The target is an HTH hxlR-type domain-containing protein from Streptomyces.

Target sequence: MQRMADRPIAKVLDTLSRRWSIPVIYAVAEGRCRFNDLHRHLEGINHKVLIETVYRLQRDGYLDGPLTAPGGRGRTEAPPYALTGLGWQLWGLIEDIDKWSKEREQYLVRAPAEFDRLAR

Starting nanobody, numbered sequentially along the chain: EVQLVESGGGLVQTGDSLRLSCAASGSDISIQDTAWFRQAPGKQRELVARVTSRGRIRYADFAKVRFTISRDTAKQTVYLQMSSLRPEDTAVYYCAVPYDVDLYWGQGTQVTVSS

In silico complex, binder last:
Amino acid sequence: MQRMADRPIAKVLDTLSRRWSIPVIYAVAEGRCRFNDLHRHLEGINHKVLIETVYRLQRDGYLDGPLTAPGGRGRTEAPPYALTGLGWQLWGLIEDIDKWSKEREQYLVRAPAEFDRLAR
Amino acid sequence: EVQLVESGGGLVQTGDSLRLSCAASGSDISIQDTAWFRQAPGKQRELVARVTSRGRIRYADFAKVRFTISRDTAKQTVYLQMSSLRPEDTAVYYCAVPYDVDLYWGQGTQVTVSS
Repeated sequence: MQRMADRPIAKVLDTLSRRWSIPVIYAVAEGRCRFNDLHRHLEGINHKVLIETVYRLQRDGYLDGPLTAPGGRGRTEAPPYALTGLGWQLWGLIEDIDKWSKEREQYLVRAPAEFDRLAR
Repeated sequence: EVQLVESGGGLVQTGDSLRLSCAASGSDISIQDTAWFRQAPGKQRELVARVTSRGRIRYADFAKVRFTISRDTAKQTVYLQMSSLRPEDTAVYYCAVPYDVDLYWGQGTQVTVSS
């Protein structure tokens, strides 16, 4: 029997739980395709974290683009970042989760507070 | 083989309206999850609008007020209604759909907005 941690849903959720995965997906989907443009757009991300984030999204099959930071030495121009078809579909699922959670925000906030209050 | 056919482009004047259409031709691929992109000369392709198979719609900021994406399920066609067109809207407009792990693109339709 396959362990829950090895199931495809667990791998997708691991990607989505990383702080900058969703912001990078949105930025690329909207047309930002250069590393320096992403870095400027995503306020607060440092250079190393952005490198790690785009690398992991590429490894997971959601993003195409250079495997190193754009503008590596000896290059005239790095290829642009782009969502794959899989990345495109993941973006749609993120929008669904976002809508679902926003519509239920008050319940998502209240449930743990009420549990903590009653579990004493 | 997947073929996407955009239509409805042309030469129009500032302030005009135009409706673009996107349909899959000769394939069994669904157009339920479709986006419009545009590319002006010398610029990168940019998102205009997307409708997902579940009906979620997203617009680029420049398109939110003036453009409307819609879907006619009976005709298996996705439209982009463009109103109050401006010269900066001049571009080749493409539709794109996901299929499996790939993203498929049409050949594009030219929209030219004269002053």

All structures and effects on binding described here are computed predictions, not measurements.

The first variant carries D102→P in the nanobody's CDR3, and the modelled interaction gets weaker. The aspartate only grazes target G85, and with proline the complex cannot be placed reliably, so the contacts offer no explanation. The starting design remains the parent.

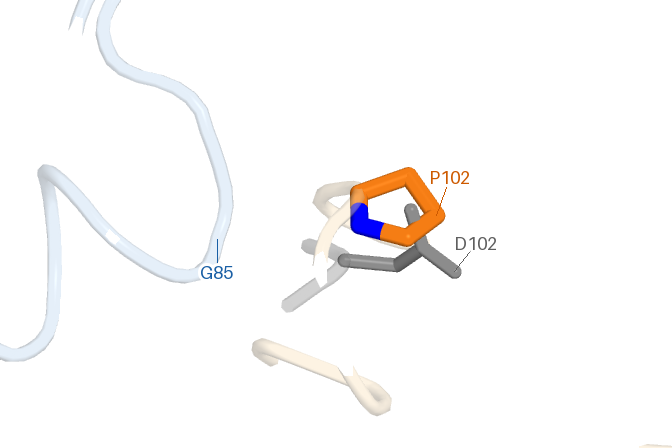
D102→P near target G85, with the old side chain in gray, the new one in orange and the target in blue. These views use one predicted model apiece and draw its polar contacts as dashes; the text follows the consensus of the predictions, so the two can differ.

Combining D33→L in CDR1, R50→L in CDR2 and L103→A in CDR3 also weakens the modelled interaction. All three original residues touch target W88, D33 only faintly, and R50 also hydrogen-bonds to its backbone and leans on target W91. No dependable pose emerges, and the blame cannot be divided among the replacements.

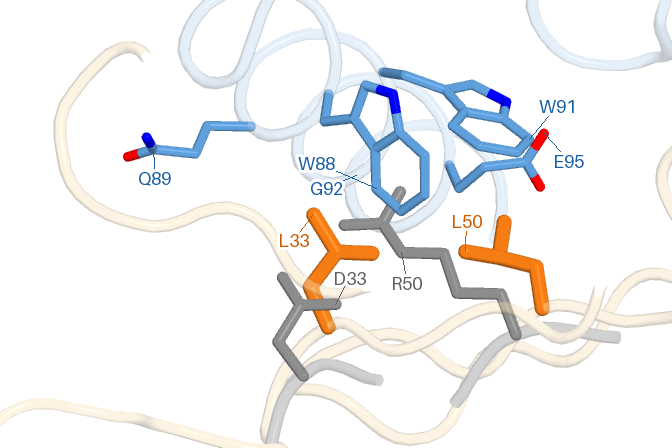
R50→L and D33→L with target W88, Q89, W91, G92 and E95.

With R58→K in CDR2, the modelled interaction is essentially unchanged. Lysine gives up the arginine's contact with target Y26 but keeps the one with W91, along with the salt bridges to E30 and E95. Either long, positive side chain seems to suit this acidic patch. The parent stays as it is.

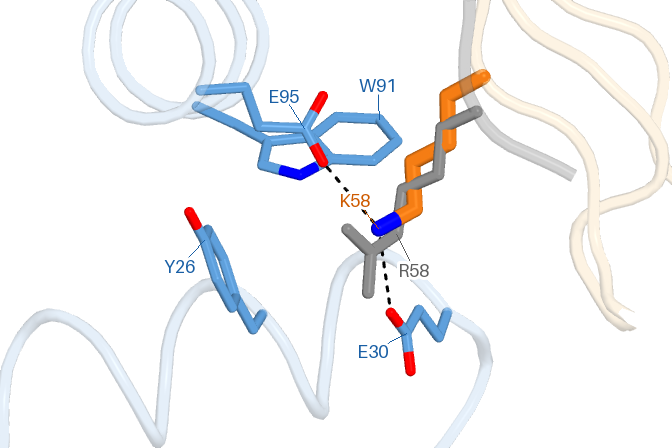
R58→K among target Y26, E30, W91 and E95.

A35→L in CDR1 leaves the modelled interaction about where it was. Both side chains rest against target W88. Nearby, binder L47 trades target E30 and W91 for W88, and binder V101 loses its backbone hydrogen bond to target G85. Gains and losses may simply cancel, and the variant is not kept.

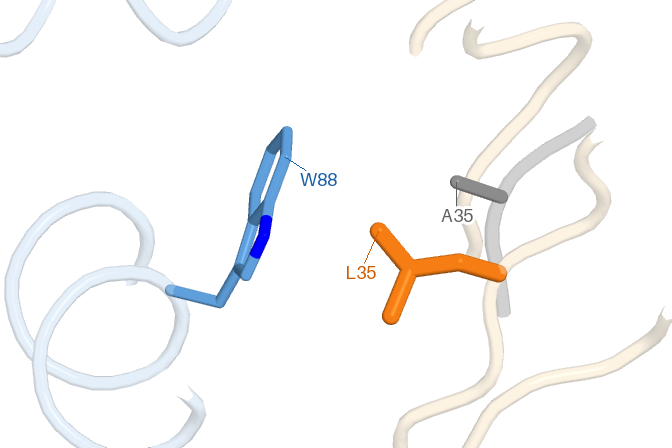
A35→L beside target W88.

When A35→L, R50→F and R58→K are made together, the modelled interaction gets stronger. L35 meets target W88, while K58 touches target A29 and W91 and keeps a salt bridge to E30, though not to E95. F50 lacks the arginine's hydrogen bond to the W88 backbone but still lies against both tryptophans.

An aromatic ring is plausibly a better neighbour for those indoles than a charged group that is costly to shield from water. Since the other two replacements are neutral alone, it is tempting to credit F50, but it is not tested by itself and the three may cooperate. This variant becomes the parent.

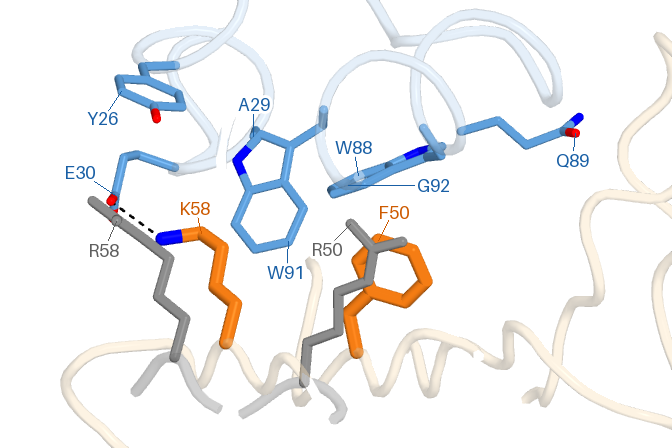
R58→K and R50→F with target residues including A29, E30, W88 and W91.

On this background D102→P is tried again, and it strengthens the modelled interaction. Proline, like aspartate, hardly reaches target G85. The difference is next door, where binder V101 gains contact with target T84 and backbone hydrogen bonds to G85 and L86, although binder D100 loses its bond to target Q89. Proline may restrain the loop in a useful shape, but given its earlier result, the benefit appears to depend on the surrounding interface. P102 joins the parent.

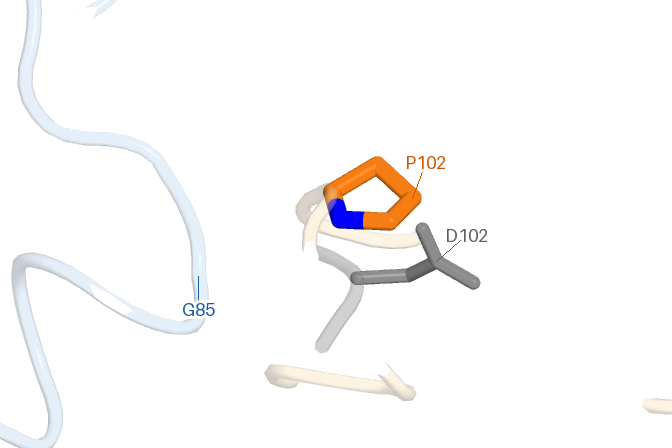
D102→P next to target G85.

The modelled interaction weakens with T52→S in CDR2. Threonine brushes target W91 and G92, whereas serine reaches only G92, and binder K58 loses touch with target A29. Even a methyl group may be filling useful space beside the target helix.

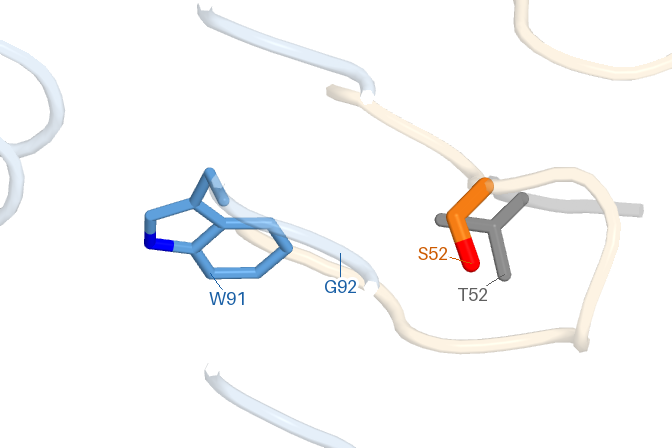
T52→S near target W91 and G92.

F50→D makes the modelled interaction much weaker. The phenyl ring that lay against target W88 and W91 is gone, and no trustworthy pose is found. A short carboxylate would cover little of the tryptophans and would probably be poorly solvated beside them.

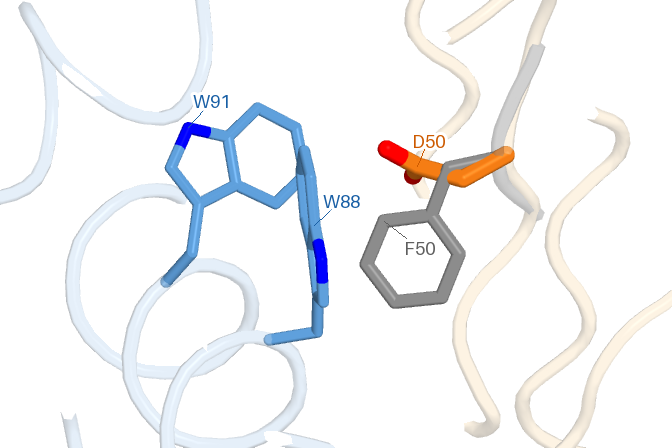
F50→D laid onto the parent's pose, with target W88 and W91.

After L35→I, the modelled interaction is far weaker. Isoleucine still touches target W88, as leucine does. Elsewhere, binder D100 gains a backbone hydrogen bond to target L86 and binder D61 is no longer close to the like-charged target E30, neither of which looks harmful. Branching nearer the backbone may fit badly here, but the contacts do not explain the loss.

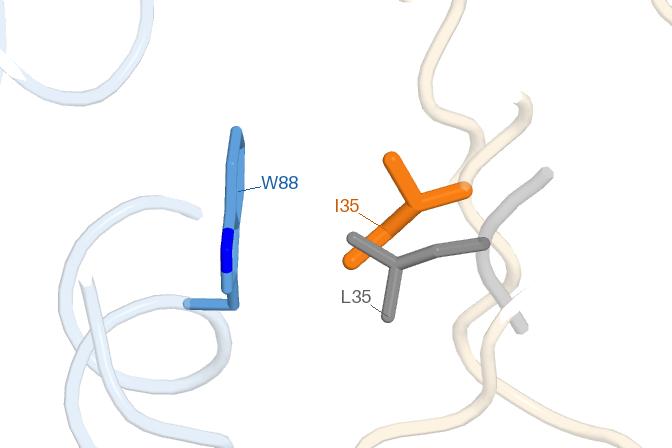
L35→I beside target W88.

In CDR2, R56→N weakens the modelled interaction sharply. The arginine runs along target E95 and K99 and forms a salt bridge with D96. Asparagine still touches K99 but offers D96 only a neutral hydrogen bond, and binder F50 loses contact with target W88. Reach and positive charge seem valuable here, even with the positive K99 close by.

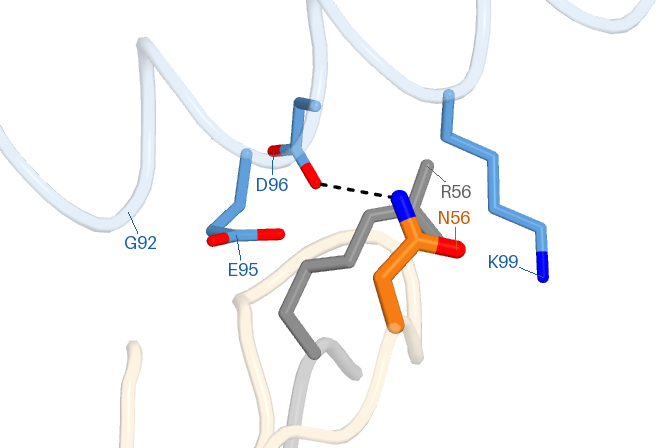
R56→N with target G92, E95, D96 and K99.

A much weaker modelled interaction follows D33→N in CDR1. The aspartate hydrogen-bonds to target Q89. With asparagine the nanobody shifts, so that this residue instead meets target W91 and bonds to D96 and the G92 backbone, while binder R54 loses its salt bridge to D96. The new contacts look attractive, but they belong to a different arrangement, and the aspartate may help to hold the original one.

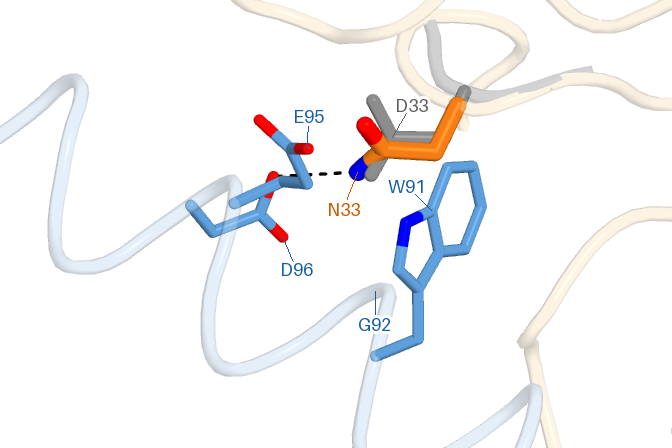
D33→N with the parent laid onto the new pose, beside target W91, G92, E95 and D96.

Three CDR3 replacements, P98→Y, D100→Y and V101→L, together leave the modelled interaction far weaker. In the parent, P98 sits against target G85 and Q89, D100 skims L86 and Q89, and V101 nestles against G61 and T84 while bonding to the backbone of G85 and L86. Larger side chains may crowd this close approach, but the variant has no reliable pose and no single replacement can be blamed.

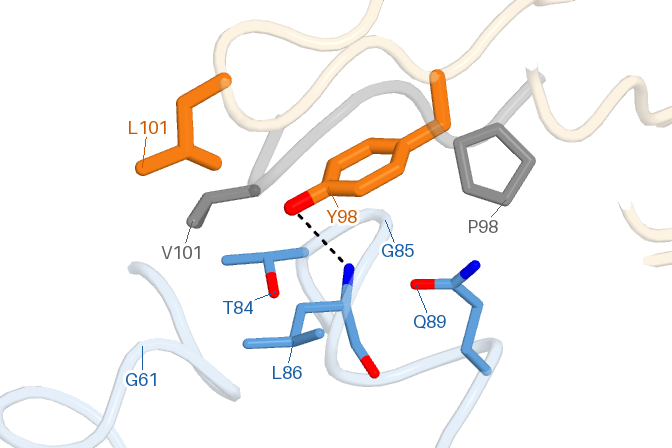
P98→Y and V101→L with target G61, T84, G85, L86 and Q89.

With D33→H, the modelled interaction again gets much weaker. The complex is too uncertain to show whether anything replaces the aspartate's hydrogen bond to target Q89. Both histidine and asparagine remove the negative charge, which suggests that the carboxylate itself matters.

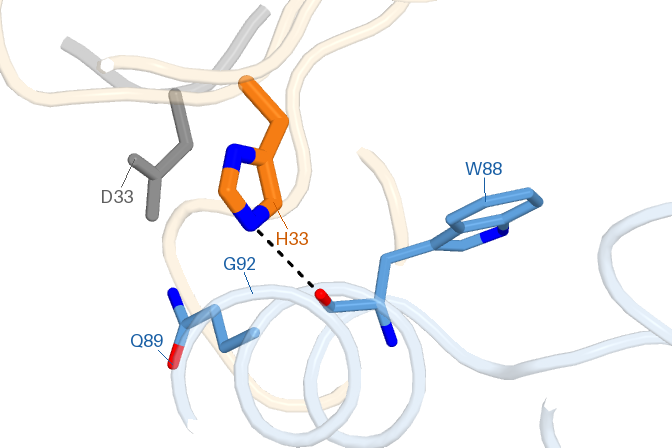
D33→H near target W88, Q89 and G92.

R56→S gives a weaker modelled interaction. Serine hydrogen-bonds to target D96 but loses the salt bridge and the contacts with E95 and K99. As with asparagine, a short neutral group seems a poor substitute for arginine. The loss is milder this time, perhaps because binder F50 stays in touch with target W88.

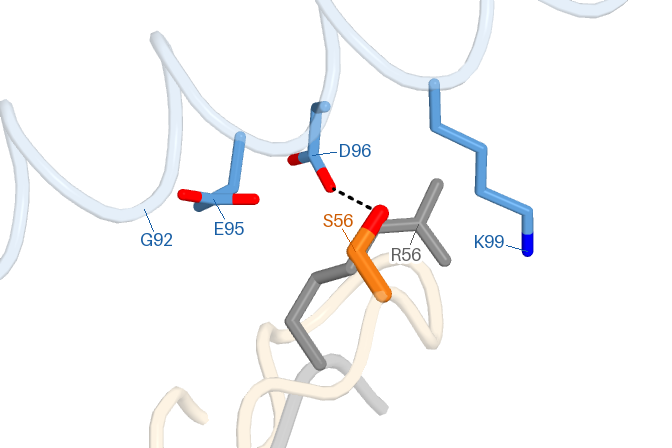
R56→S with target G92, E95, D96 and K99.

Making L35→Y, R54→T and D100→N, one in each CDR, greatly weakens the modelled interaction. Tyrosine adds bulk where leucine meets target W88, threonine cannot make the arginine's salt bridge to target D96, and asparagine replaces a residue only marginally in contact. Without a credible pose or separate tests, their effects cannot be untangled.

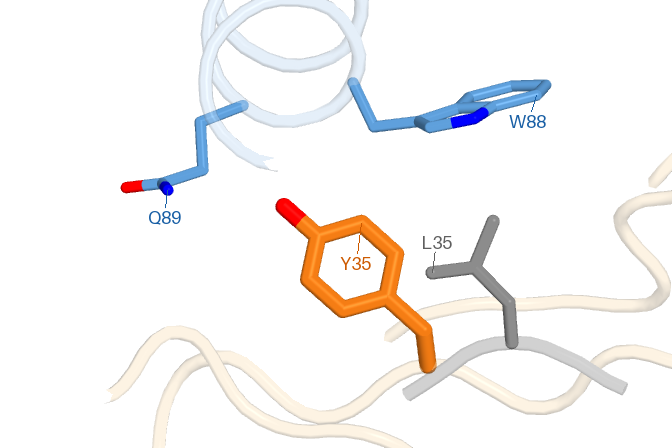
L35→Y beside target W88 and Q89.

With T52→W in CDR2, the modelled interaction gets stronger. Where threonine only skirts target W91 and G92, tryptophan lies across W91, G92 and E95 and hydrogen-bonds to D96 and the G92 backbone. Glycine leaves an open patch on a helix surface, and the broad indole plausibly covers it, which also fits the loss seen with the smaller serine.

Binder R56 gains a hydrogen bond to the backbone of target E95. Binder R54 loses its salt bridge to D96, so that bridge appears dispensable in this setting. W52 is carried into the parent.

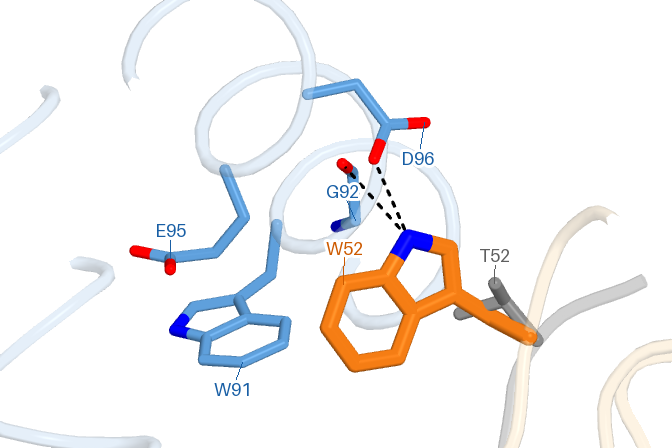
T52→W with target W91, G92, E95 and D96.

L103→D in CDR3 leaves the modelled interaction much weaker. Leucine covers target G85 and W88, and the aspartate variant cannot be positioned with any certainty. As at binder position 50, the likely cost is putting a carboxylate where a nonpolar group meets tryptophan.

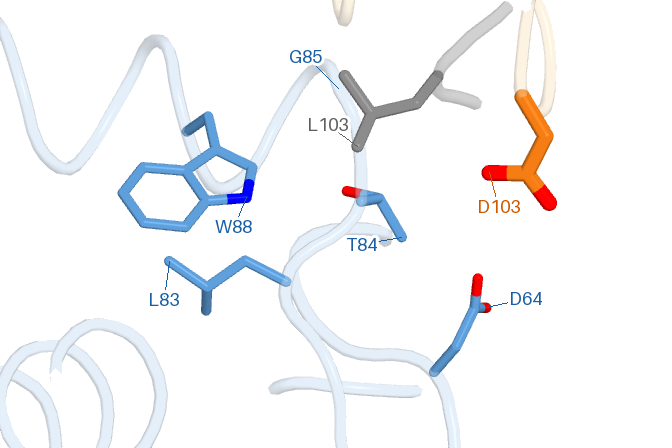
L103→D laid onto the parent's pose, with target D64, L83, T84, G85 and W88.

The combination of L35→F, K58→R and L103→A also makes the modelled interaction far weaker. Both leucines border target W88, the lysine pairs with target E30 and touches W91, and no convincing pose shows what their replacements do. Arginine and lysine were interchangeable in the starting design, so suspicion falls on the altered fit around W88, though this variant cannot prove it.

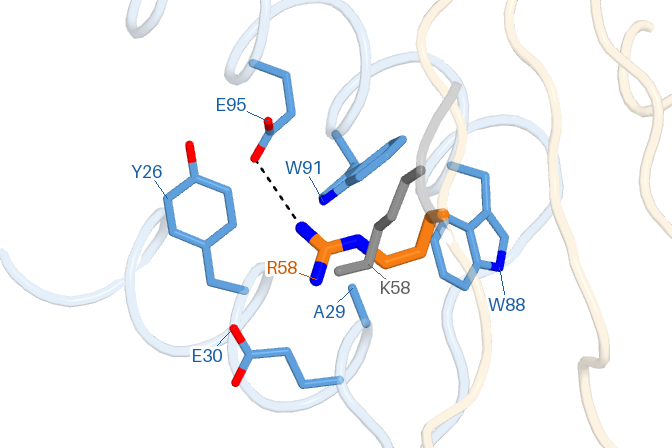
K58→R among target Y26, A29, E30, W88, W91 and E95.

With V101→E in CDR3, the modelled interaction gets much weaker. Glutamate touches target L86 and hydrogen-bonds to its backbone, but the valine's contacts with target G61 and T84 disappear, as does the backbone-to-backbone pairing with G85 and L86. A compact nonpolar side chain probably helps the two main chains lie close together.

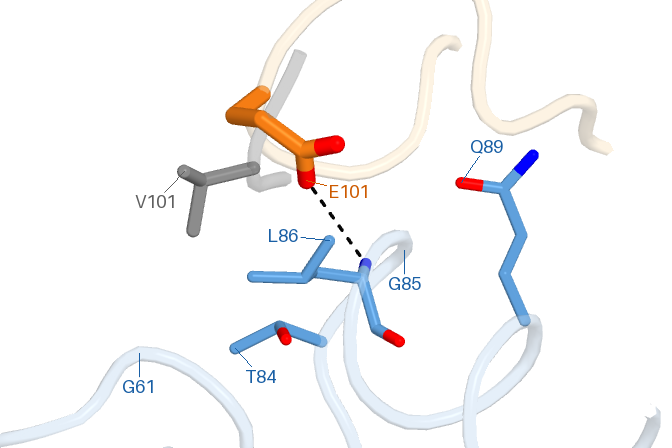
V101→E with target G61, T84, G85, L86 and Q89.

The best design overall therefore carries A35→L, R50→F, T52→W, R58→K and D102→P. Its modelled interaction is far stronger than that of the starting nanobody, and its interface is predicted with moderate confidence.

Final sequence: EVQLVESGGGLVQTGDSLRLSCAASGSDISIQDTLWFRQAPGKQRELVAFVWSRGRIKYADFAKVRFTISRDTAKQTVYLQMSSLRPEDTAVYYCAVPYDVPLYWGQGTQVTVSS

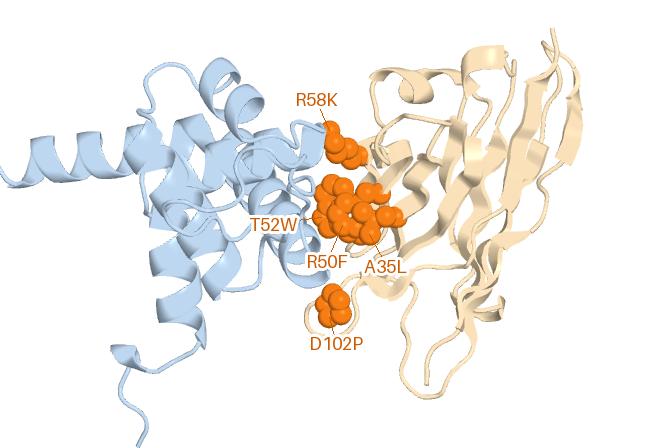
The whole final complex, with the target in pale blue, the nanobody in pale orange and the side chains that differ from the start as orange spheres.

Against this target, the predictions favor a closely fitted nonpolar surface around its W88 and W91. Binder L35, F50 and L103, with framework F37 and L47, surround W88, while a large aromatic at position 52 extends the cover over target W91 and G92. Around that core they favor specific charges on the binder: aspartate at 33 for target Q89, arginine at 56 for D96, and lysine or, at least in the starting design, arginine at 58 for E30. In CDR3 they favor a compact V101 whose backbone pairs with target G85 and L86, with proline at 102 helping once L35, F50 and K58 are in place.

The changes to avoid, by the same predictions, are acidic side chains at binder positions 50, 101 and 103, loss of the charge at 33 or 56, and a smaller residue at 52. Nonpolar character alone is not enough either: at position 35, against target W88, leucine is strongly favored over its isomer isoleucine.